The target surface covered by this binder is made of short helical stretches and the loops beside them, and it mixes charged, polar and aromatic side chains. It belongs to a transcriptional regulator from Burkholderiaceae, of which the sequence here may be a single domain. The binder is a helical minibinder of 64 residues.

Target sequence: MDLDTYLSQVGALTVAELRARMATFGYKVKSDAQLRQWRHRYAGRLPSPENCRGLELATGGVVTRQAMRPDDWHLIWPELADAPSTDAKEAA

Starting binder sequence: SAEAPEIEMDSLKQDISESDSVTFLENLLEEVQGFAKRNGEENPNIQKLLASVRRKIAEVKAAQ

This is the structural model for those sequences.
């Protein structure tokens, strides 16, 4: 799910709450405006690979790295490209 | 939390005030419209926020 769809849902975090939650995971977003720029893809702005992970953690896995970087996620995280249903096969 | 809507309105006010981009301000208008649906479209403070983003859009367009 992308960030705008996530934040538009009933009961979703506010932008300010999501930014605060990212900080609790160690991902400091510069401002609420920065998060809004990612939300709206303003001027082609996307979160860095590090902040994509922060968004994923802060949303409990709902905002995915693939959704936030649709054009290059497979270059950054090639392991996700080879992961049909068996990617979670690690039995440990 | 009970303070989360108030904090979000202040966040939106700041971003509206600091933007000179019609495209970004139109995105903020959509956010404020969604905020109004979730928090009460009749709320006079939310109606003031809606008016302020529309006014900022008009001001920025007039300055182009």
């Amino acid at each position: 799910m992308d960030l705008d769809t996530y934040l538009s849902q009933v009961g979703a975090l506010t932008v300010a709450e999501l930014r605060a939650r990212m900080a609790t995971f160690g991902y400091k977003v510069k401002s609420d405006a920065q998060l809004r720029q990612w939300r709206h893809r303003y001027a082609g702005r996307l979160p860095s690979p590090e902040n994509c992970r922060g968004l994923e953690l802060a949303t409990g896995g709902v905002v995915t790295r693939q959704a936030m970087r649709p054009d290059d996620w497979h270059l950054i995280w090639p392991e996700l490209a080879d992961a049909p249903s068996t990617d979670a096969k690690e039995a440990a | 939390s009970a303070e989360a809507p108030e904090i979000e309105m202040d966040s939106l006010k700041q971003d509206i005030s600091e933007s000179d981009s019609v495209t970004f301000l139109e995105n903020l208008l959509e956010e404020v419209q969604g905020f109004a649906k979730r928090n009460g479209e009749e709320n006079p403070n939310i109606q003031k926020l809606l008016a302020s983003v529309r006014r900022k859009i008009a001001e920025v367009k007039a300055a182009q």

At the start, the binder's first helix lies along target Thr14 to Ala16, Asp32, Ala33 and Arg36. Its second helix, with the loop before it, covers target Arg36, Gln37, Arg39, His40 and Tyr42.

All structures and binding outcomes here are computed predictions, not measurements. Each round makes replacements in the baseline, the best design so far. Residues belong to the binder unless marked as the target's.

Problem 1. Would a variant with Asn27 to Glu and Ser52 to Ala be predicted to bind better or worse than the baseline?

Solution. Worse, so the baseline stands. Asn27, in the second helix, rests against target His40, while Ser52, in the third, has no steady contact. The variant cannot be placed reliably on the target. A new charge beside the histidine is a possible cause, but the replacements are not tested separately.

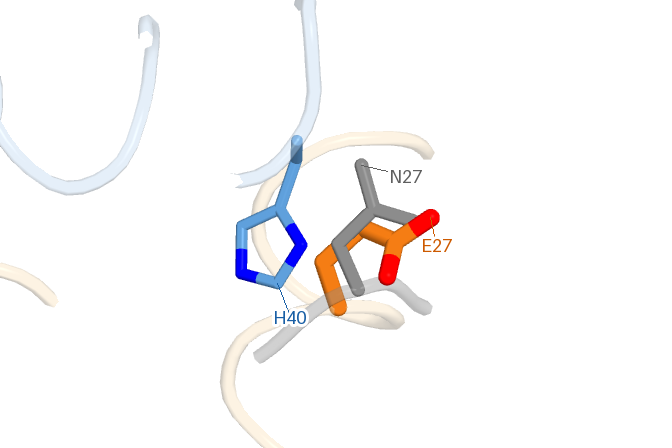
Asn27 to Glu beside target His40, with the old side chain gray, the new one orange and target residues blue. Each close-up shows one of several predicted models, with close polar atoms joined by dashes; only those that persist from model to model count as bonds in the text.

Problem 2. Determine whether Phe24 to Glu with Glu31 to Lys retains, exceeds or falls short of the baseline's predicted binding.

Solution. It falls far short, with no dependable model of the complex. In the second helix, Phe24 lies against target Arg36, Gln37 and Tyr42, while Glu31 forms salt bridges with target Arg36 and Arg39 and a hydrogen bond with target His40. Losing the ring and pointing a positive charge at arginines could each be costly.

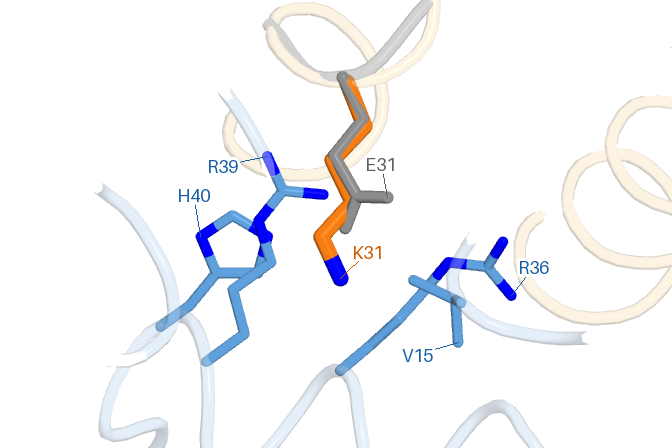
Glu31 to Lys, overlaid on the baseline pose, with target Arg36, Arg39 and His40.

Problem 3. Consider Arg38 to Gln. Does it raise, lower or preserve predicted binding?

Solution. It raises it greatly, and this variant becomes the baseline. Arg38, in the second helix, only grazes target Leu7, Ser8 and Gln9, and the shorter, neutral glutamine grazes target Ser8, Gln9 and Val10. Elsewhere, Glu8 now nestles against target Val15. These small shifts do not explain so large a gain.

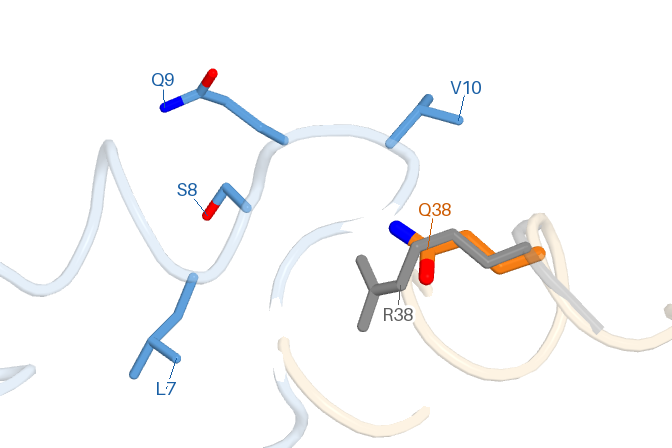
Arg38 to Gln near target Leu7, Ser8, Gln9 and Val10.

Problem 4. Should Glu8 to Gln be considered a predicted gain in binding?

Solution. No, it is a large predicted loss, and the binder's placement becomes uncertain. Glu8, in the first helix, touches target Thr14 and Val15, hydrogen-bonds to the backbone of target Val15 and Ala16, and forms a salt bridge with target Arg36. Glutamine has nearly the same shape but no charge, which suggests that the carboxylate itself matters.

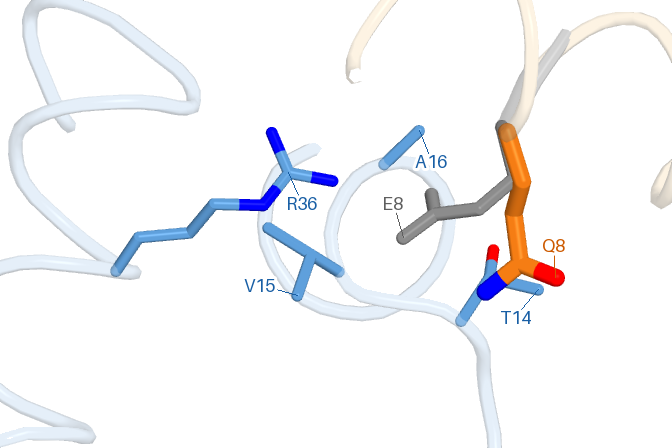
Glu8 to Gln, overlaid on the baseline pose, with target Thr14, Val15, Ala16 and Arg36.

Problem 5. With Glu8 to Leu and Asn27 to Arg, is binding expected to be better or worse?

Solution. Much worse, and no convincing complex emerges. Leucine can neither accept hydrogen bonds from the target backbone nor pair with target Arg36. Arginine at 27 also brings positive charge toward target His40 on an already basic patch, so either may contribute.

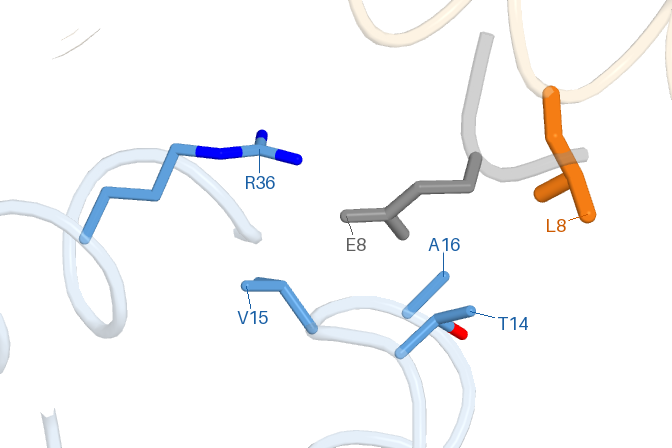
Glu8 to Leu, overlaid on the baseline pose, with target Thr14, Val15, Ala16 and Arg36.

Problem 6. Does combining Glu26 to Lys, Asn27 to Phe and Gln38 to Arg retain, exceed or fall short of the baseline's modelled binding?

Solution. It exceeds it, and all three are carried forward. Phe27 keeps the contact with target His40 and also reaches target Tyr42, which Thr23 now touches too. Position 26 stays clear of the target, and the restored Arg38 brushes target Leu7, Ser8 and Val10. A ring against two aromatic side chains is a plausible source of the gain, although it is not isolated. The good result with arginine back also shows that glutamine at 38 is not required.

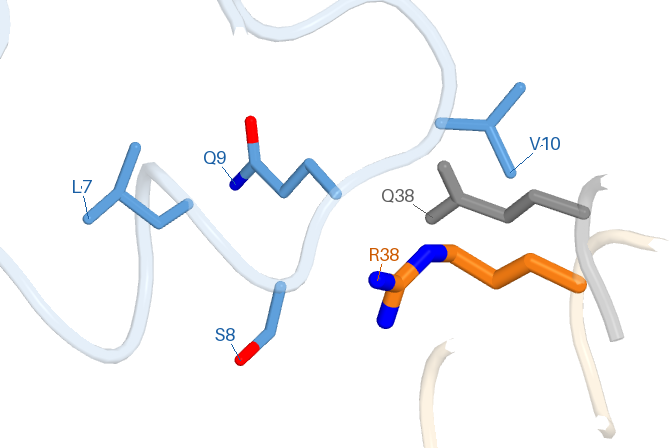
Gln38 to Arg near target Leu7, Ser8, Gln9 and Val10.

Problem 7. Consider Pro5 to Ile with Asn43 to Asp. Is predicted binding raised, lowered or preserved?

Solution. It is raised, and both join the baseline. Neither position 5, in the first helix, nor position 43, in a loop, holds a steady target contact before or after. However, Arg38 now hydrogen-bonds to the backbone of target Ser8 and settles against target Val10. The effect may be indirect, perhaps through a more regular helix without proline.

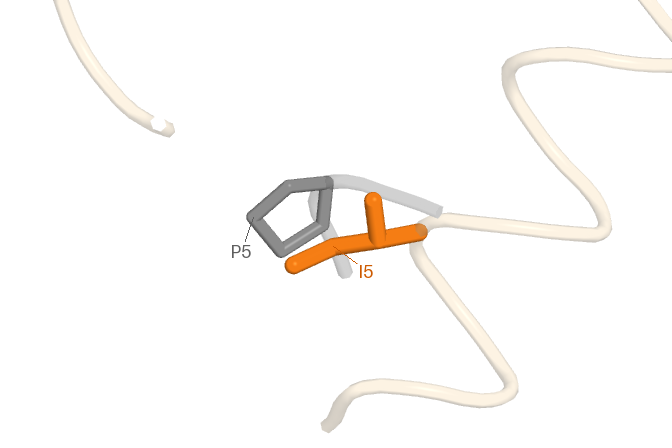
Pro5 to Ile, with no target residue close enough to draw.

Problem 8. Should Phe27 to Lys, Leu28 to Phe and Glu31 to Phe together count as a predicted gain?

Solution. No, predicted binding drops sharply, leaving no trustworthy pose. The variant gives up the ring against target His40 and Tyr42 and the acid that pairs with target Arg36 and Arg39. It also adds bulk where Leu28 just skims target Arg36. The blame cannot be apportioned.

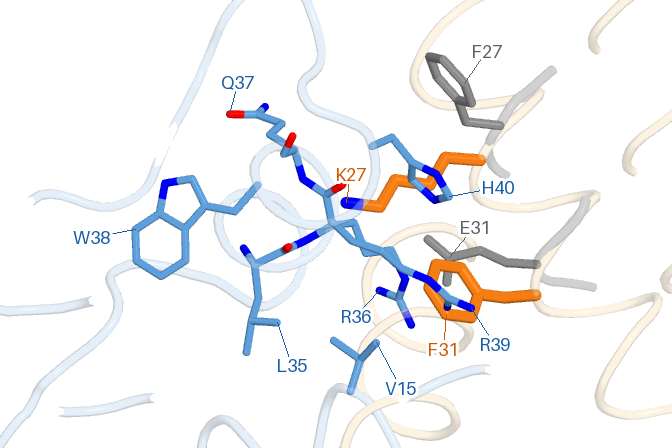
Glu31 to Phe and Phe27 to Lys, overlaid on the baseline pose, with target Arg36, Arg39 and His40.

Problem 9. Would Glu8 to Asp, Phe24 to Met and Glu31 to Lys be predicted to bind better or worse than the baseline?

Solution. Far worse, with the binder's position unresolved. Aspartate keeps the charge but may be too short to span the target backbone and target Arg36. Methionine lacks the flat face of Phe24, and lysine reverses the charge facing the target arginines. With all three present, this round cannot show whether aspartate alone would serve.

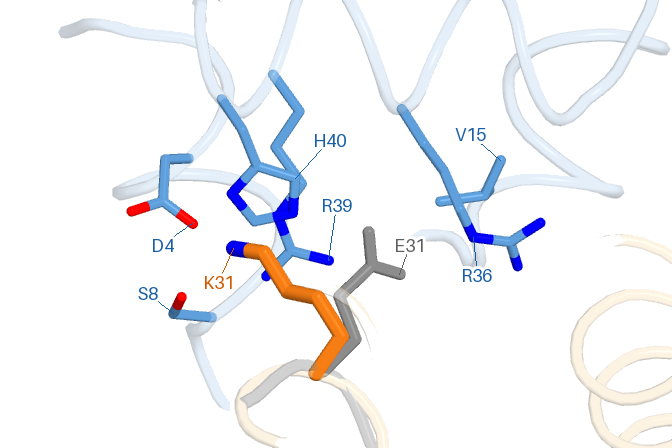
Glu31 to Lys, overlaid on the baseline pose, with target Arg36, Arg39 and His40.

Problem 10. Determine whether Ala4 to Leu, Leu12 to Tyr and Asp15 to Arg retain, exceed or fall short of the baseline's computed binding.

Solution. They fall well short and yield no credible complex. Along the first helix, Ala4 touches target Glu17 and Leu12 leans on target Arg36. Asp15 hydrogen-bonds to the backbone of target Ala33 and forms a salt bridge with target Arg36. Arginine at 15 probably turns attraction into repulsion, and the other larger side chains may add crowding.

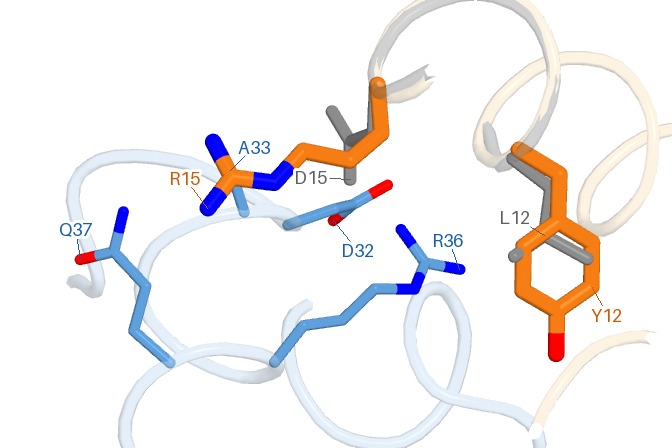
Asp15 to Arg and Leu12 to Tyr, overlaid on the baseline pose, with target Asp32, Ala33, Arg36 and Gln37.

Problem 11. Consider Asp15 to Ser with Leu28 to Phe. Does the pair raise, lower or preserve predicted binding?

Solution. It lowers it greatly, and the modelled pose is unreliable. Serine can form hydrogen bonds but cannot replace the salt bridge to target Arg36. Phenylalanine at 28 may also crowd that arginine.

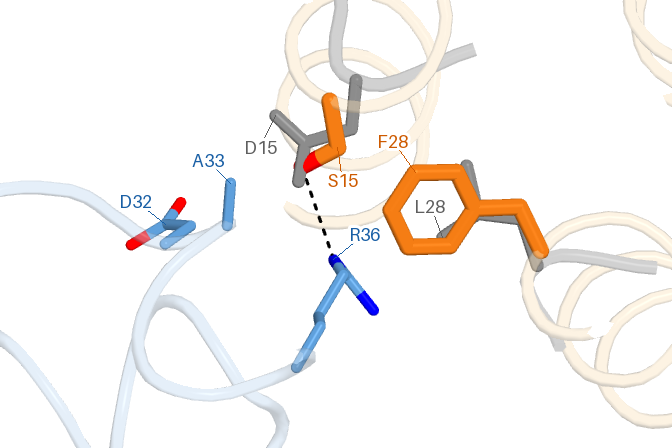
Asp15 to Ser and Leu28 to Phe near target Asp32, Ala33 and Arg36.

Problem 12. Is Ser21 to Met a predicted gain in binding?

Solution. No, it is a heavy predicted loss, with no well-defined complex. Ser21 sits in the loop before the second helix and hydrogen-bonds to target Tyr42. Methionine has no hydroxyl and is much longer, so it may both lose this bond and disturb the loop.

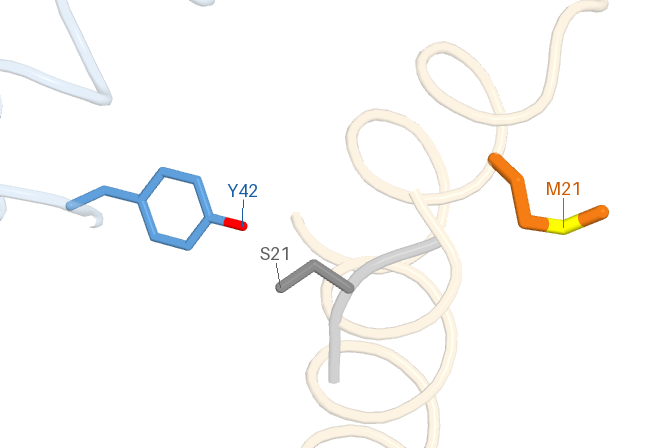
Ser21 to Met, overlaid on the baseline pose, beside target Tyr42.

Problem 13. Is a variant with Glu8 to Tyr and Ser21 to Ile expected to bind better or worse?

Solution. Much worse, again without a secure placement. Tyrosine puts a bulky, neutral ring where the carboxylate meets the target backbone and target Arg36, and the isoleucine side chain cannot hydrogen-bond to target Tyr42. Both positions have already proved sensitive on their own.

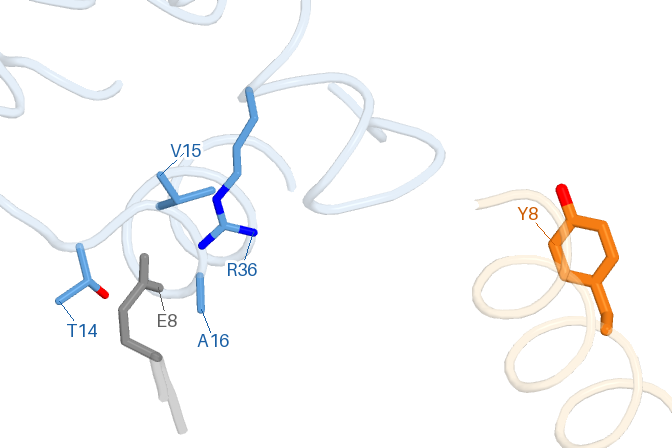
Glu8 to Tyr, overlaid on the baseline pose, with target Thr14, Val15, Ala16 and Arg36.

Problem 14. Do Ala4 to Glu, Ile7 to Ala and Glu8 to Gln retain, exceed or fall short of the baseline's predicted binding?

Solution. They fall far short, and the pose is in doubt. Glu8 to Gln may be sufficient cause, as in round 4. Glutamate at 4 could also repel target Glu17, while alanine trims a side chain that only brushes target Ala16.

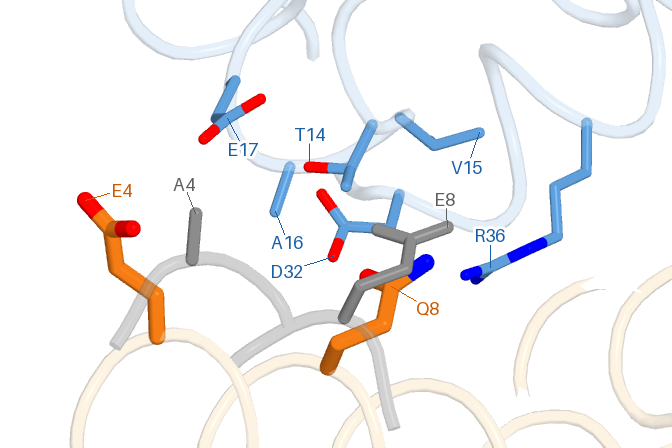
Glu8 to Gln and Ala4 to Glu near target Thr14, Val15, Ala16, Glu17 and Arg36.

Problem 15. Consider Leu12 to Phe, Asp15 to Thr and Val22 to Leu. Do they raise, lower or preserve modelled binding?

Solution. They lower it, although the binder still docks. Phe12 lies on target Arg36 as leucine does, and position 22 remains out of steady contact. Thr15 touches target Ala33 and Arg36 but loses the backbone hydrogen bond and the salt bridge, the likeliest reason for the decline.

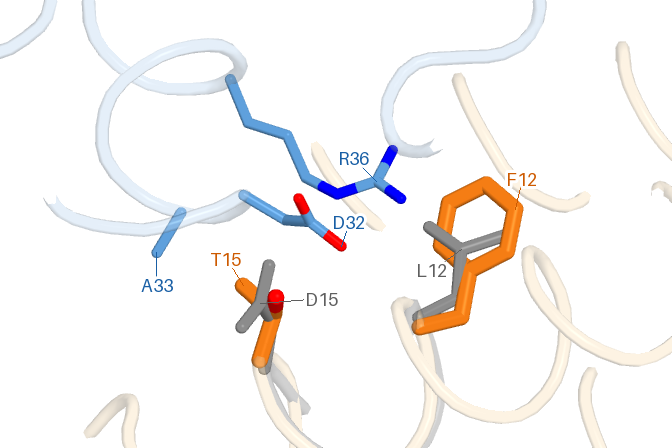
Asp15 to Thr and Leu12 to Phe near target Asp32, Ala33 and Arg36.

Problem 16. Should Ile7 to Val with Phe24 to Asn be considered a predicted gain?

Solution. No, much of the predicted binding is lost. Val7 grazes target Ala16 just as isoleucine does. Asn24 still touches target Tyr42 but no longer covers target Arg36 and Gln37, and Arg38 loses its hydrogen bond to target Ser8. The contacts point to the missing ring, though that replacement is not tested alone.

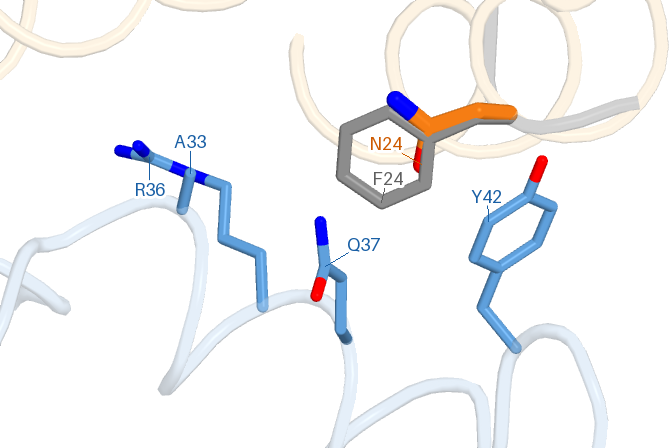
Phe24 to Asn with target Ala33, Arg36, Gln37 and Tyr42.

Problem 17. Would Glu31 to Trp be predicted to bind better or worse than the baseline?

Solution. Far worse, with no reliable docking. Tryptophan can stack on arginine, but it cannot supply the salt bridges to target Arg36 and Arg39, and its bulk may not fit beside target His40. This single replacement suggests that the site prefers an acid, in keeping with the lysine and phenylalanine variants.

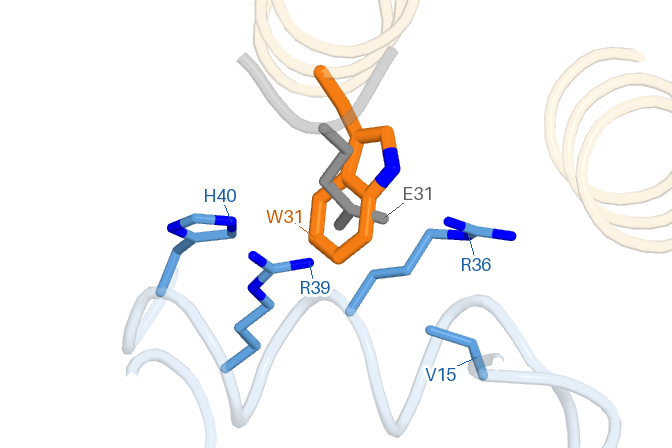
Glu31 to Trp, overlaid on the baseline pose, with target Val15, Arg36, Arg39 and His40.

The best design overall is the baseline from round 7, which has a confidently modelled interface and is predicted to bind far better than the start. It carries Pro5 to Ile, Glu26 to Lys, Asn27 to Phe and Asn43 to Asp, with position 38 back to its original arginine.

Final binder sequence: SAEAIEIEMDSLKQDISESDSVTFLKFLLEEVQGFAKRNGEEDPNIQKLLASVRRKIAEVKAAQ

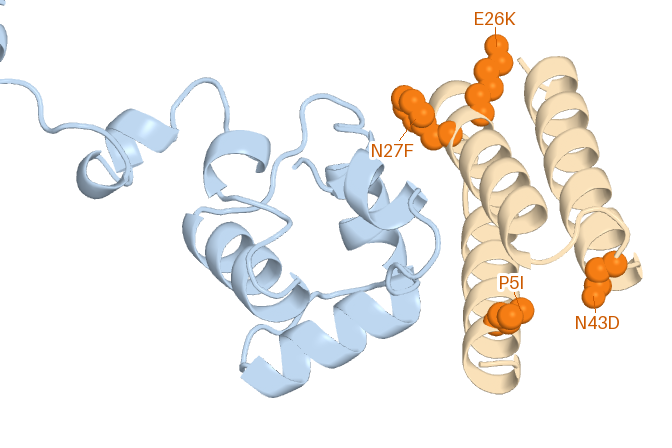
The final complex, with the target pale blue, the binder pale orange and side chains that differ from the start as orange spheres.

The predictions favor a binder that surrounds target Arg36 with acids. Glu8 and Asp15 each pair with it while hydrogen-bonding to the target backbone, and Glu31 links it to target Arg39 and His40. Single replacements support the glutamates, whereas the case for Asp15 rests on combined ones. Ser11 adds hydrogen bonds to target Asp32 and Arg36, and Leu12 lends nonpolar contact.

Around target His40 and Tyr42, the predictions favor aromatic rings at 24 and 27, with Thr23 alongside and a small hydroxyl side chain at 21. At the edge, Arg38 reaches target Ser8 and Val10, though glutamine also fares well in an earlier baseline. The changes to avoid are neutralizing or reversing the acids, trading away the rings, and putting a bulky hydrophobic residue at 21.